Student: A tryptophan, the largest of the aromatic residues, sits at the site of interest on our target, a colicin D immunity protein domain-containing protein from Paenibacillus. What kind of minibinder suits the surface around it?

The target sequence is: MIEIITKVETLFEAAILASNKADAKPFLSEIRSLEVSLNLTPYLRIVFNEFLAYAENASGQVKEKEHWKAAAEQSLYKLTSGLR

The starting binder is: SSEVLEAILEFLEEQYDTIKERKERYEEEGEHPNGEYTEDEYSEIIAQLTIAIATIEVILEILEEA

Here is the predicted structure of the unmutated complex.
């Protein structure tokens, strides 16, 4: 569990740092593939999708990058807190 | 009923696909001639559709377990 959460966090940072959305896409896709490994409750599955939506919006060169990044970080906090 | 929720899910998935395609075209070709949405508005709509779809899928799953 902790290893998977750490991997999600690492991939999220990589997606944020990617130069454009196309370069971010593999990282976001890998996060999506980890969903099954997290054994999410119904609520946490909603939070996971919220996280990915905001992370995608934050990726690449976007006008409101800090807004989307903060939203993604909040959703990730909700997710990791729910997994404790 | 589950029939109503399934119909709503199908509708939202169709809207998601449509809006995502429009956003990708907007990003490749620039602003739409009609000025339908800005880039940020597309991003917000897609995020809200993603969340709504996930929520309905969870509800349907709960109803099927009952």
């Amino acid at each position: 569990m902790i290893e998977i959460i750490t991997k999600v966090e690492t991939l999220f940072e990589a997606a944020i740092l990617a130069s454009n959305k196309a370069d971010a896409k593999p990282f976001l896709s890998e996060i999506r593939s980890l969903e099954v490994s997290l054994n999410l409750t119904p609520y946490l599955r909603i939070v996971f999708n919220e996280f990915l939506a905001y992370a995608e919006n934050a990726s690449g060169q976007v006008k409101e990058k800090e807004h989307w990044k903060a939203a993604a970080e909040q959703s990730l906090y909700k997710l990791t807190s729910g997994l404790r | 009923s589950s029939e109503v929720l399934e119909a709503i899910l199908e509708f939202l998935e169709e809207q998601y696909d449509t809006i995502k395609e429009r956003k990708e075209r907007y990003e490749e070709e620039g602003e739409h001639p009609n000025g339908e949405y800005t880039e940020d508005e597309y991003s917000e709509i897609i995020a809200q559709l993603t969340i709504a779809i996930a929520t309905i899928e969870v509800i349907l799953e709960i109803l099927e377990e009952a």

Tutor: We can compare each mutant with the best design so far, beginning with that binder. All the structures and binding changes here are computed rather than measured.

Student: Does the mutant with E44V, A47S and E61T gain or lose affinity?

Tutor: It loses predicted affinity. These mutations remove two negative charges from the binder's second helix and add a hydroxyl at position 47. Neither the start nor the mutant can be placed reliably on the target, so contacts can't explain the loss.

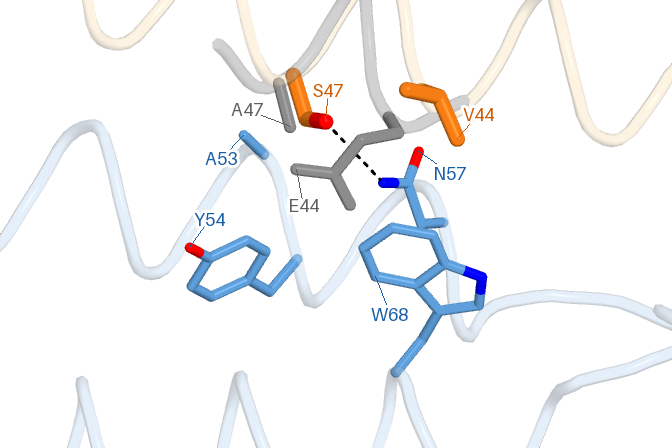
Binder mutations A47S and E44V near target A53, Y54, N57 and W68, with old side chains gray, new ones orange and target residues blue. In every panel, a dashed line is a polar contact in that particular model; the description keeps to bonds found in a majority of the models.

Student: Is the E44A, A47K and V58L mutant worse at binding than the start?

Tutor: Yes, it's predicted to be worse. The second helix loses an acid, gains a long positive side chain and grows bulkier at 58. Its position on the target stays uncertain, and so does the cause.

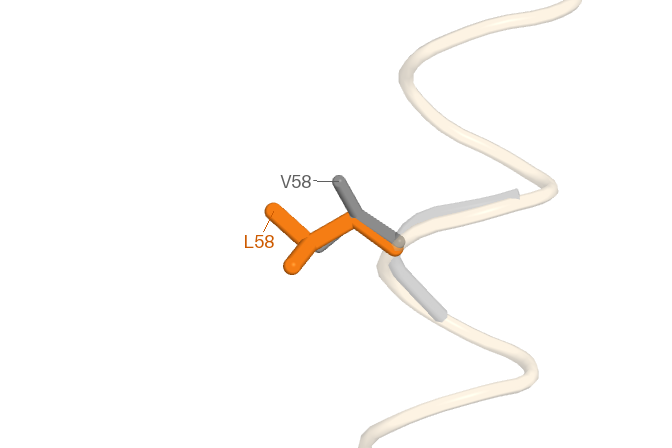
Binder mutation V58L, with the old binder overlaid on the new pose and no target residue close enough to draw.

Student: Briefly, S43I with E61D, and binding?

Tutor: The pair impairs modelled binding. On the second helix, a small polar residue becomes branched and hydrophobic, and an acid shortens. There is no dependable interface from which to judge either change.

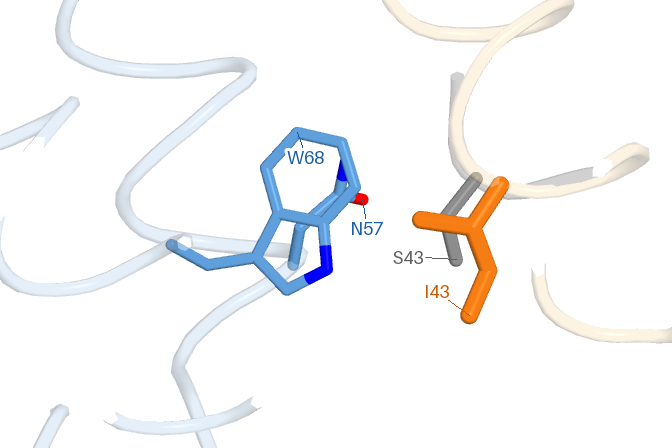
Binder mutation S43I beside target N57 and W68.

Student: How's binding affected by Q48V and V58M?

Tutor: Negatively, in the prediction. The second helix trades an amide for valine at 48, and valine for the longer, flexible methionine at 58. Again the complex is too uncertain to supply a reason.

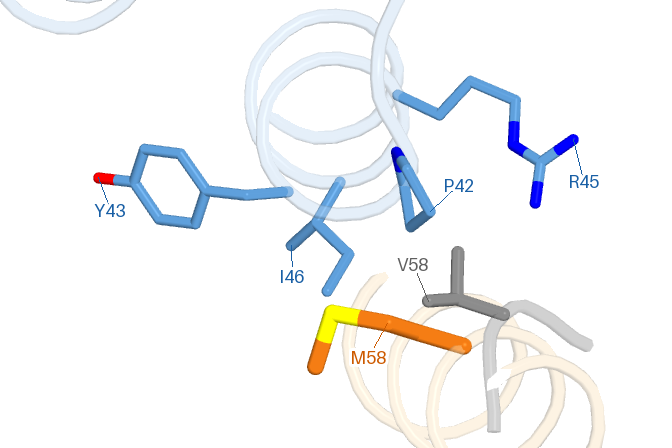
Binder mutation V58M near target P42, Y43, R45 and I46.

Student: Does E21D gain or lose affinity?

Tutor: Neither; predicted affinity is about the same. This mutation shortens a side chain on the binder's first helix while preserving its charge. The binder still has no settled placement, and the starting design stays.

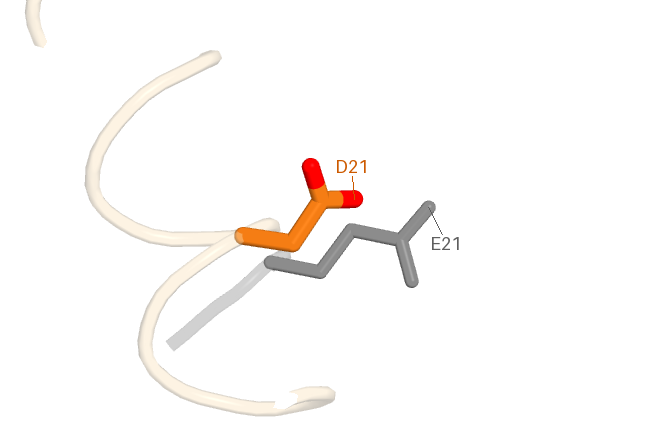
Binder mutation E21D, with no target residue near enough to show.

Student: Is the Y16K, A47I and T50E mutant worse than the start?

Tutor: Yes, it's expected to bind less well. Lysine replaces an aromatic ring on the first helix, while the second gains bulk at 47 and an acid at 50. With no trustworthy view of either complex, the reason stays open.

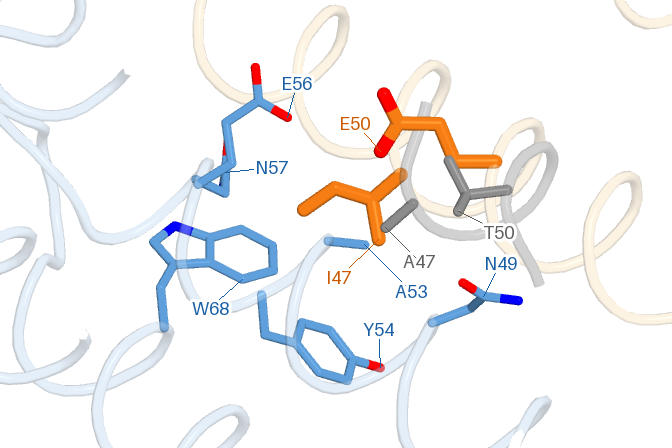
Binder mutations A47I and T50E among target N49, A53, Y54, E56, N57 and W68.

Student: What do E27L, D40F and T55V do to binding?

Tutor: They improve predicted binding, making this the best design so far. The binder now has a well-defined position, with its second helix against the target. Its F40 rests on target E64, H67 and W68, and its V55 meets target I46. L27, on the first helix, makes no lasting contact.

Phenylalanine plausibly suits the histidine and tryptophan rings, whereas aspartate could be repelled by target E64. Valine resembles threonine with a methyl in place of the hydroxyl, a natural match for isoleucine. All three mutations carry forward, though none can be credited alone.

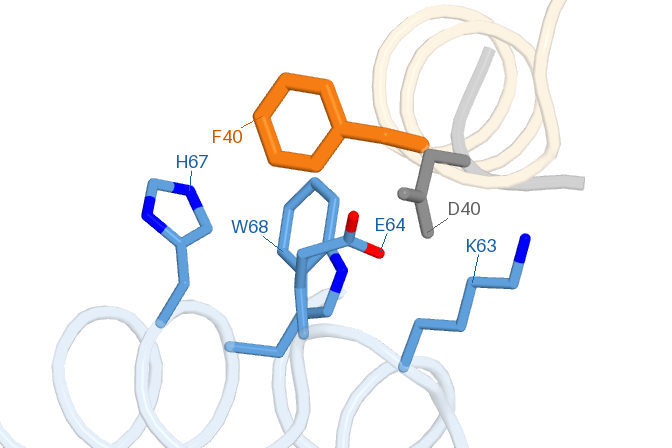
Binder mutation D40F beside target K63, E64, H67 and W68.

Student: How's binding affected by adding F40Y, I51M and V58A?

Tutor: Very negatively, by the prediction. Beforehand, binder F40 lies against target E64, H67 and W68, I51 against target E50, and V58 against target P42 and I46. Afterward, no reliable arrangement remains. Adding a hydroxyl, replacing a branched side chain and trimming another may disturb packing all along the second helix.

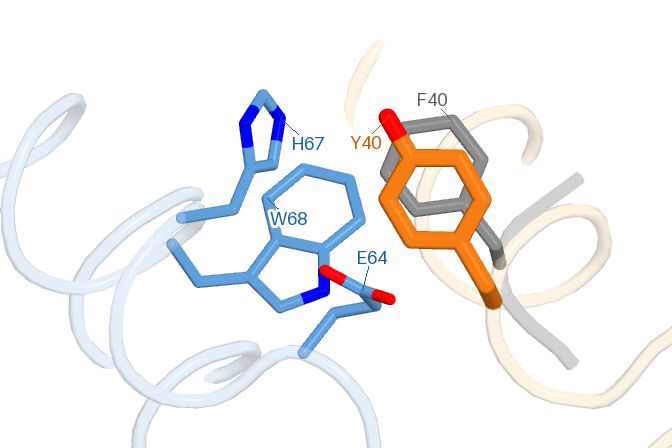
Binder mutation F40Y with target E64, H67 and W68.

Student: Does the V58L and E61T mutant gain or lose affinity against the best design so far?

Tutor: It loses a great deal of predicted affinity. On the second helix, binder V58 sits against target P42 and I46, and binder E61 forms a salt bridge with target R45. The mutant no longer docks convincingly. Threonine can't supply that charge pairing, and leucine may fit less neatly than valine, so either could contribute.

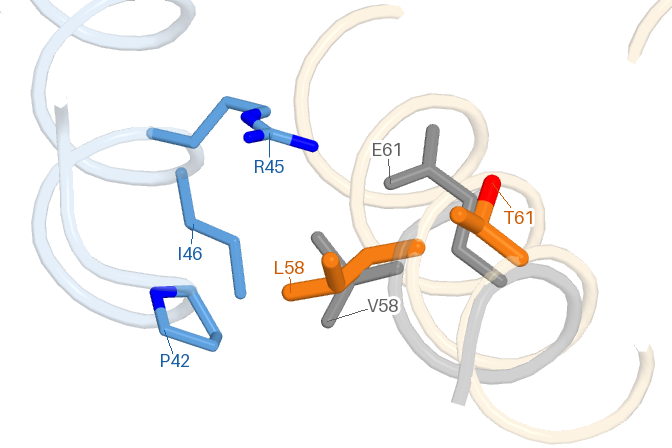
Binder mutations V58L and E61T near target P42, R45 and I46.

Student: Is the E31D, E39W and A47M mutant worse at binding?

Tutor: Yes, far worse in the model, and its placement becomes uncertain. Before the change, the binder's loop residue E31 has no stable partner. On the second helix, E39 only grazes target V62, and A47 nestles against target Y54. Methionine might crowd that tyrosine, though the large tryptophan at 39 could also interfere.

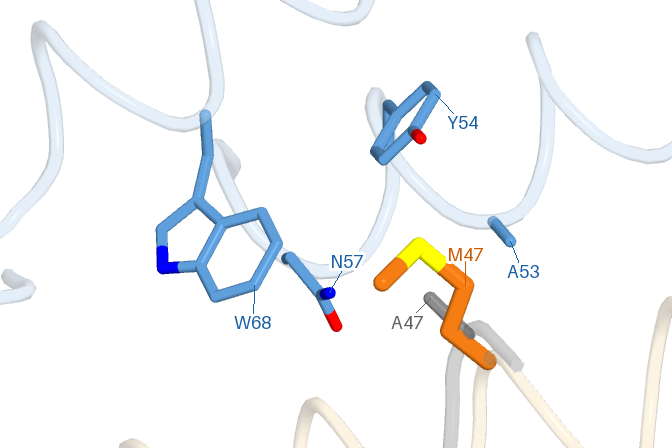
Binder mutation A47M among target A53, Y54, N57 and W68.

Student: Briefly, E31Q with I51L?

Tutor: That impairs predicted binding. Binder loop position 31 has no persistent target contact in either form. On the second helix, I51 packs against target E50, whereas L51 only brushes target I46 and E50. Moving the side chain's branch point probably loosens the fit, although this mutant doesn't isolate that change.

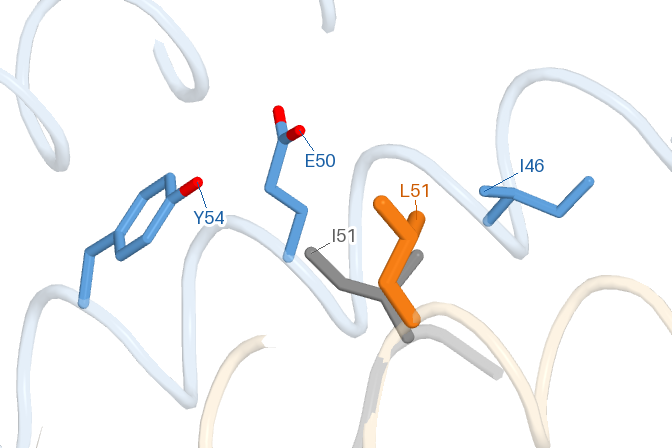
Binder mutation I51L near target I46, E50 and Y54.

Student: How's binding affected by T50I?

Tutor: Positively, in the prediction, and this becomes the best design so far. Binder T50, midway along the second helix, touches target A53. Isoleucine keeps that contact and also reaches target N49. As the only mutation, it earns the credit, probably because a larger nonpolar side chain covers more of the surface around the small alanine.

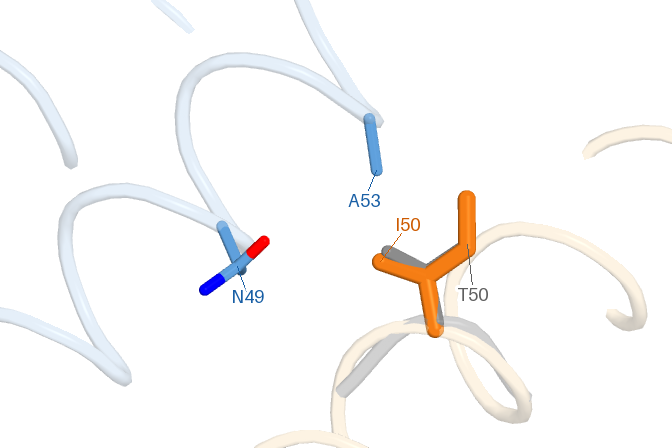
Binder mutation T50I beside target N49 and A53.

Student: Does adding Y26L and E61D gain or lose affinity?

Tutor: It gains predicted affinity, and both carry forward. Binder position 26, on the first helix, has no regular target contact before or after. On the second, D61 preserves the salt bridge to target R45, and binder V58 now lies against that arginine too. The shorter acid may draw the arginine closer, but an indirect contribution from L26 is also possible.

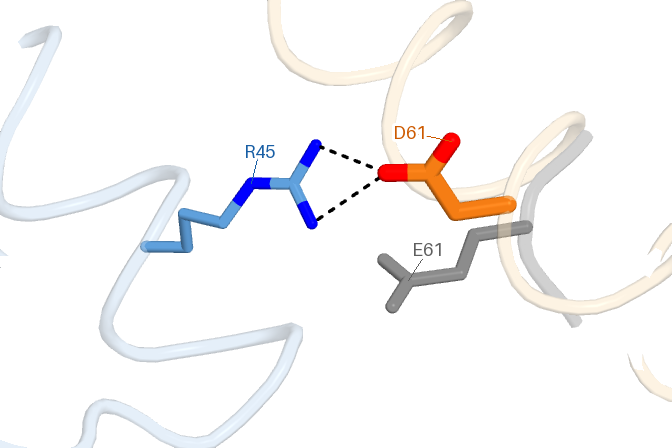
Binder mutation E61D with target R45.

Student: Is the E39V, F40N and I62W mutant worse than the best design so far?

Tutor: Yes, it's predicted to be much worse. These positions span the second helix. Beforehand, binder E39 skims target V62 and K63, F40 covers target E64, H67 and W68, and I62 meets target P42. The mutant has no clear docking position. Asparagine lacks phenylalanine's broad nonpolar face and tryptophan may be too bulky beside the proline, so both ends could suffer.

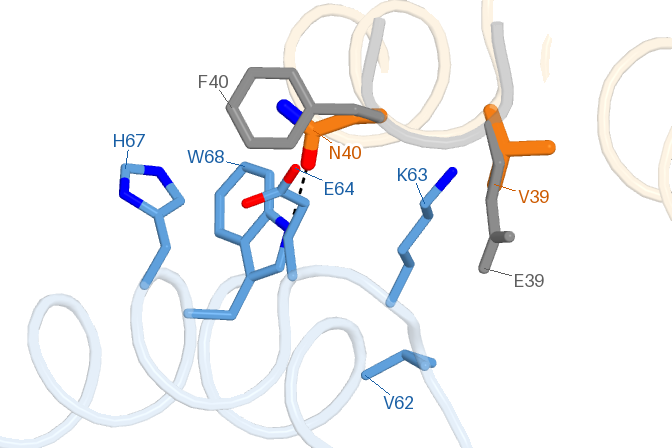
Binder mutations F40N and E39V near target V62, K63, E64, H67 and W68.

Student: In short, what do I19K, Q48N and I56V do to binding?

Tutor: They improve computed binding, and all three join the best design so far. The first helix gains a positive charge at 19, and two side chains on the second shorten. None consistently touches the target before or after, so the contacts don't explain the gain.

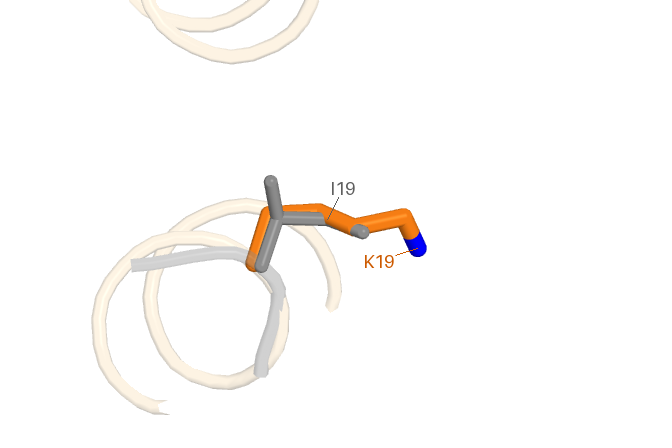
Binder mutation I19K, with no target residue within drawing range.

Student: How's binding affected by K19I, R22E and A66Q?

Tutor: It isn't, really, according to the prediction, so these aren't kept. On the first helix, position 19 reverts and 22 reverses its charge, while the terminal alanine becomes glutamine. Neither the old nor the new residues hold on to the target. This suggests that binder K19 isn't essential, though the other changes could mask its loss.

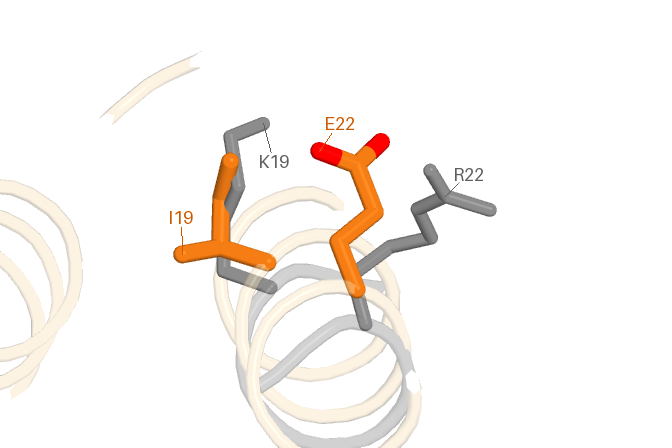
Binder mutations K19I and R22E, with no target residue close enough to appear.

Student: Does the E44Y and V58Y mutant gain or lose affinity?

Tutor: It loses predicted affinity by a wide margin. On the second helix, position 44 contacts target W68 as either glutamate or tyrosine. Binder V58 meets target P42, R45 and I46, while Y58 retains the proline and isoleucine but loses the arginine. The ring may be too large there, though E44Y could share responsibility.

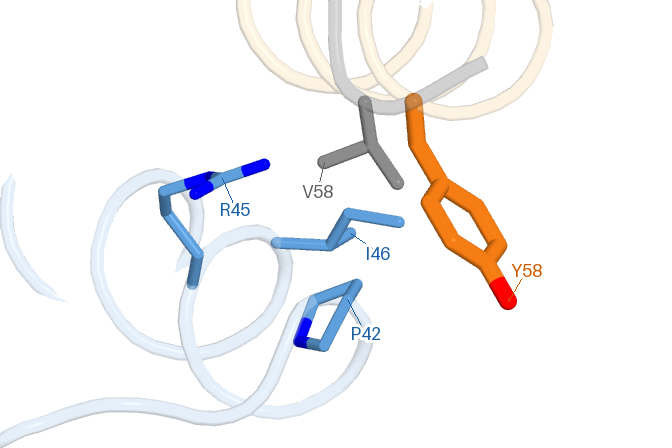
Binder mutation V58Y beside target P42, R45 and I46.

Student: Which design is best overall?

Tutor: The one carrying I19K, Y26L, E27L, D40F, Q48N, T50I, T55V, I56V and E61D. It is predicted to bind far better than the start, with a confidently modelled interface.

Its sequence is: SSEVLEAILEFLEEQYDTKKERKERLLEEGEHPNGEYTEFEYSEIIANLIIAIAVVEVILDILEEA

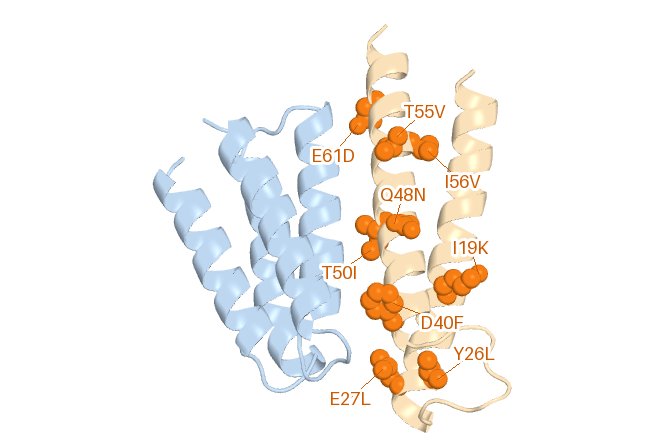
The whole final complex, with the target pale blue, the binder pale orange and side chains that differ from the start as orange spheres.

Student: So what does this target want from a binder?

Tutor: The predictions favor a helix with a mostly nonpolar face, an aromatic ring at one end and an acid at the other. Binder F40 lies against target E64, H67 and W68, and binder D61 pairs with target R45. Near the ring, binder S43 and E44 also touch target W68, and S43 makes a backbone hydrogen bond with target N57. Off that helix, binder E31 forms a salt bridge with target K63 in this design, while binder K23 sits near target K21, a possible repulsion.

Between the ends, they favor a mix of small and branched hydrophobic side chains. Binder A47 meets target Y54, and binder A54 meets target I46 and N49. Binder I50, the only gain traced to a single mutation, covers target N49 and A53, and binder I51 rests on target E50. The valines at 55 and 58 share target I46, with V58 also reaching target P42 and R45.

The predictions discourage tyrosine or asparagine at binder position 40, anything tried in place of A47 or V58, leucine or methionine at 51, and removing the acid at 61. Each of those changes comes alongside other mutations, so these cautions are inferences, but together they suggest that this surface needs the size and shape of each side chain matched as carefully as its chemistry.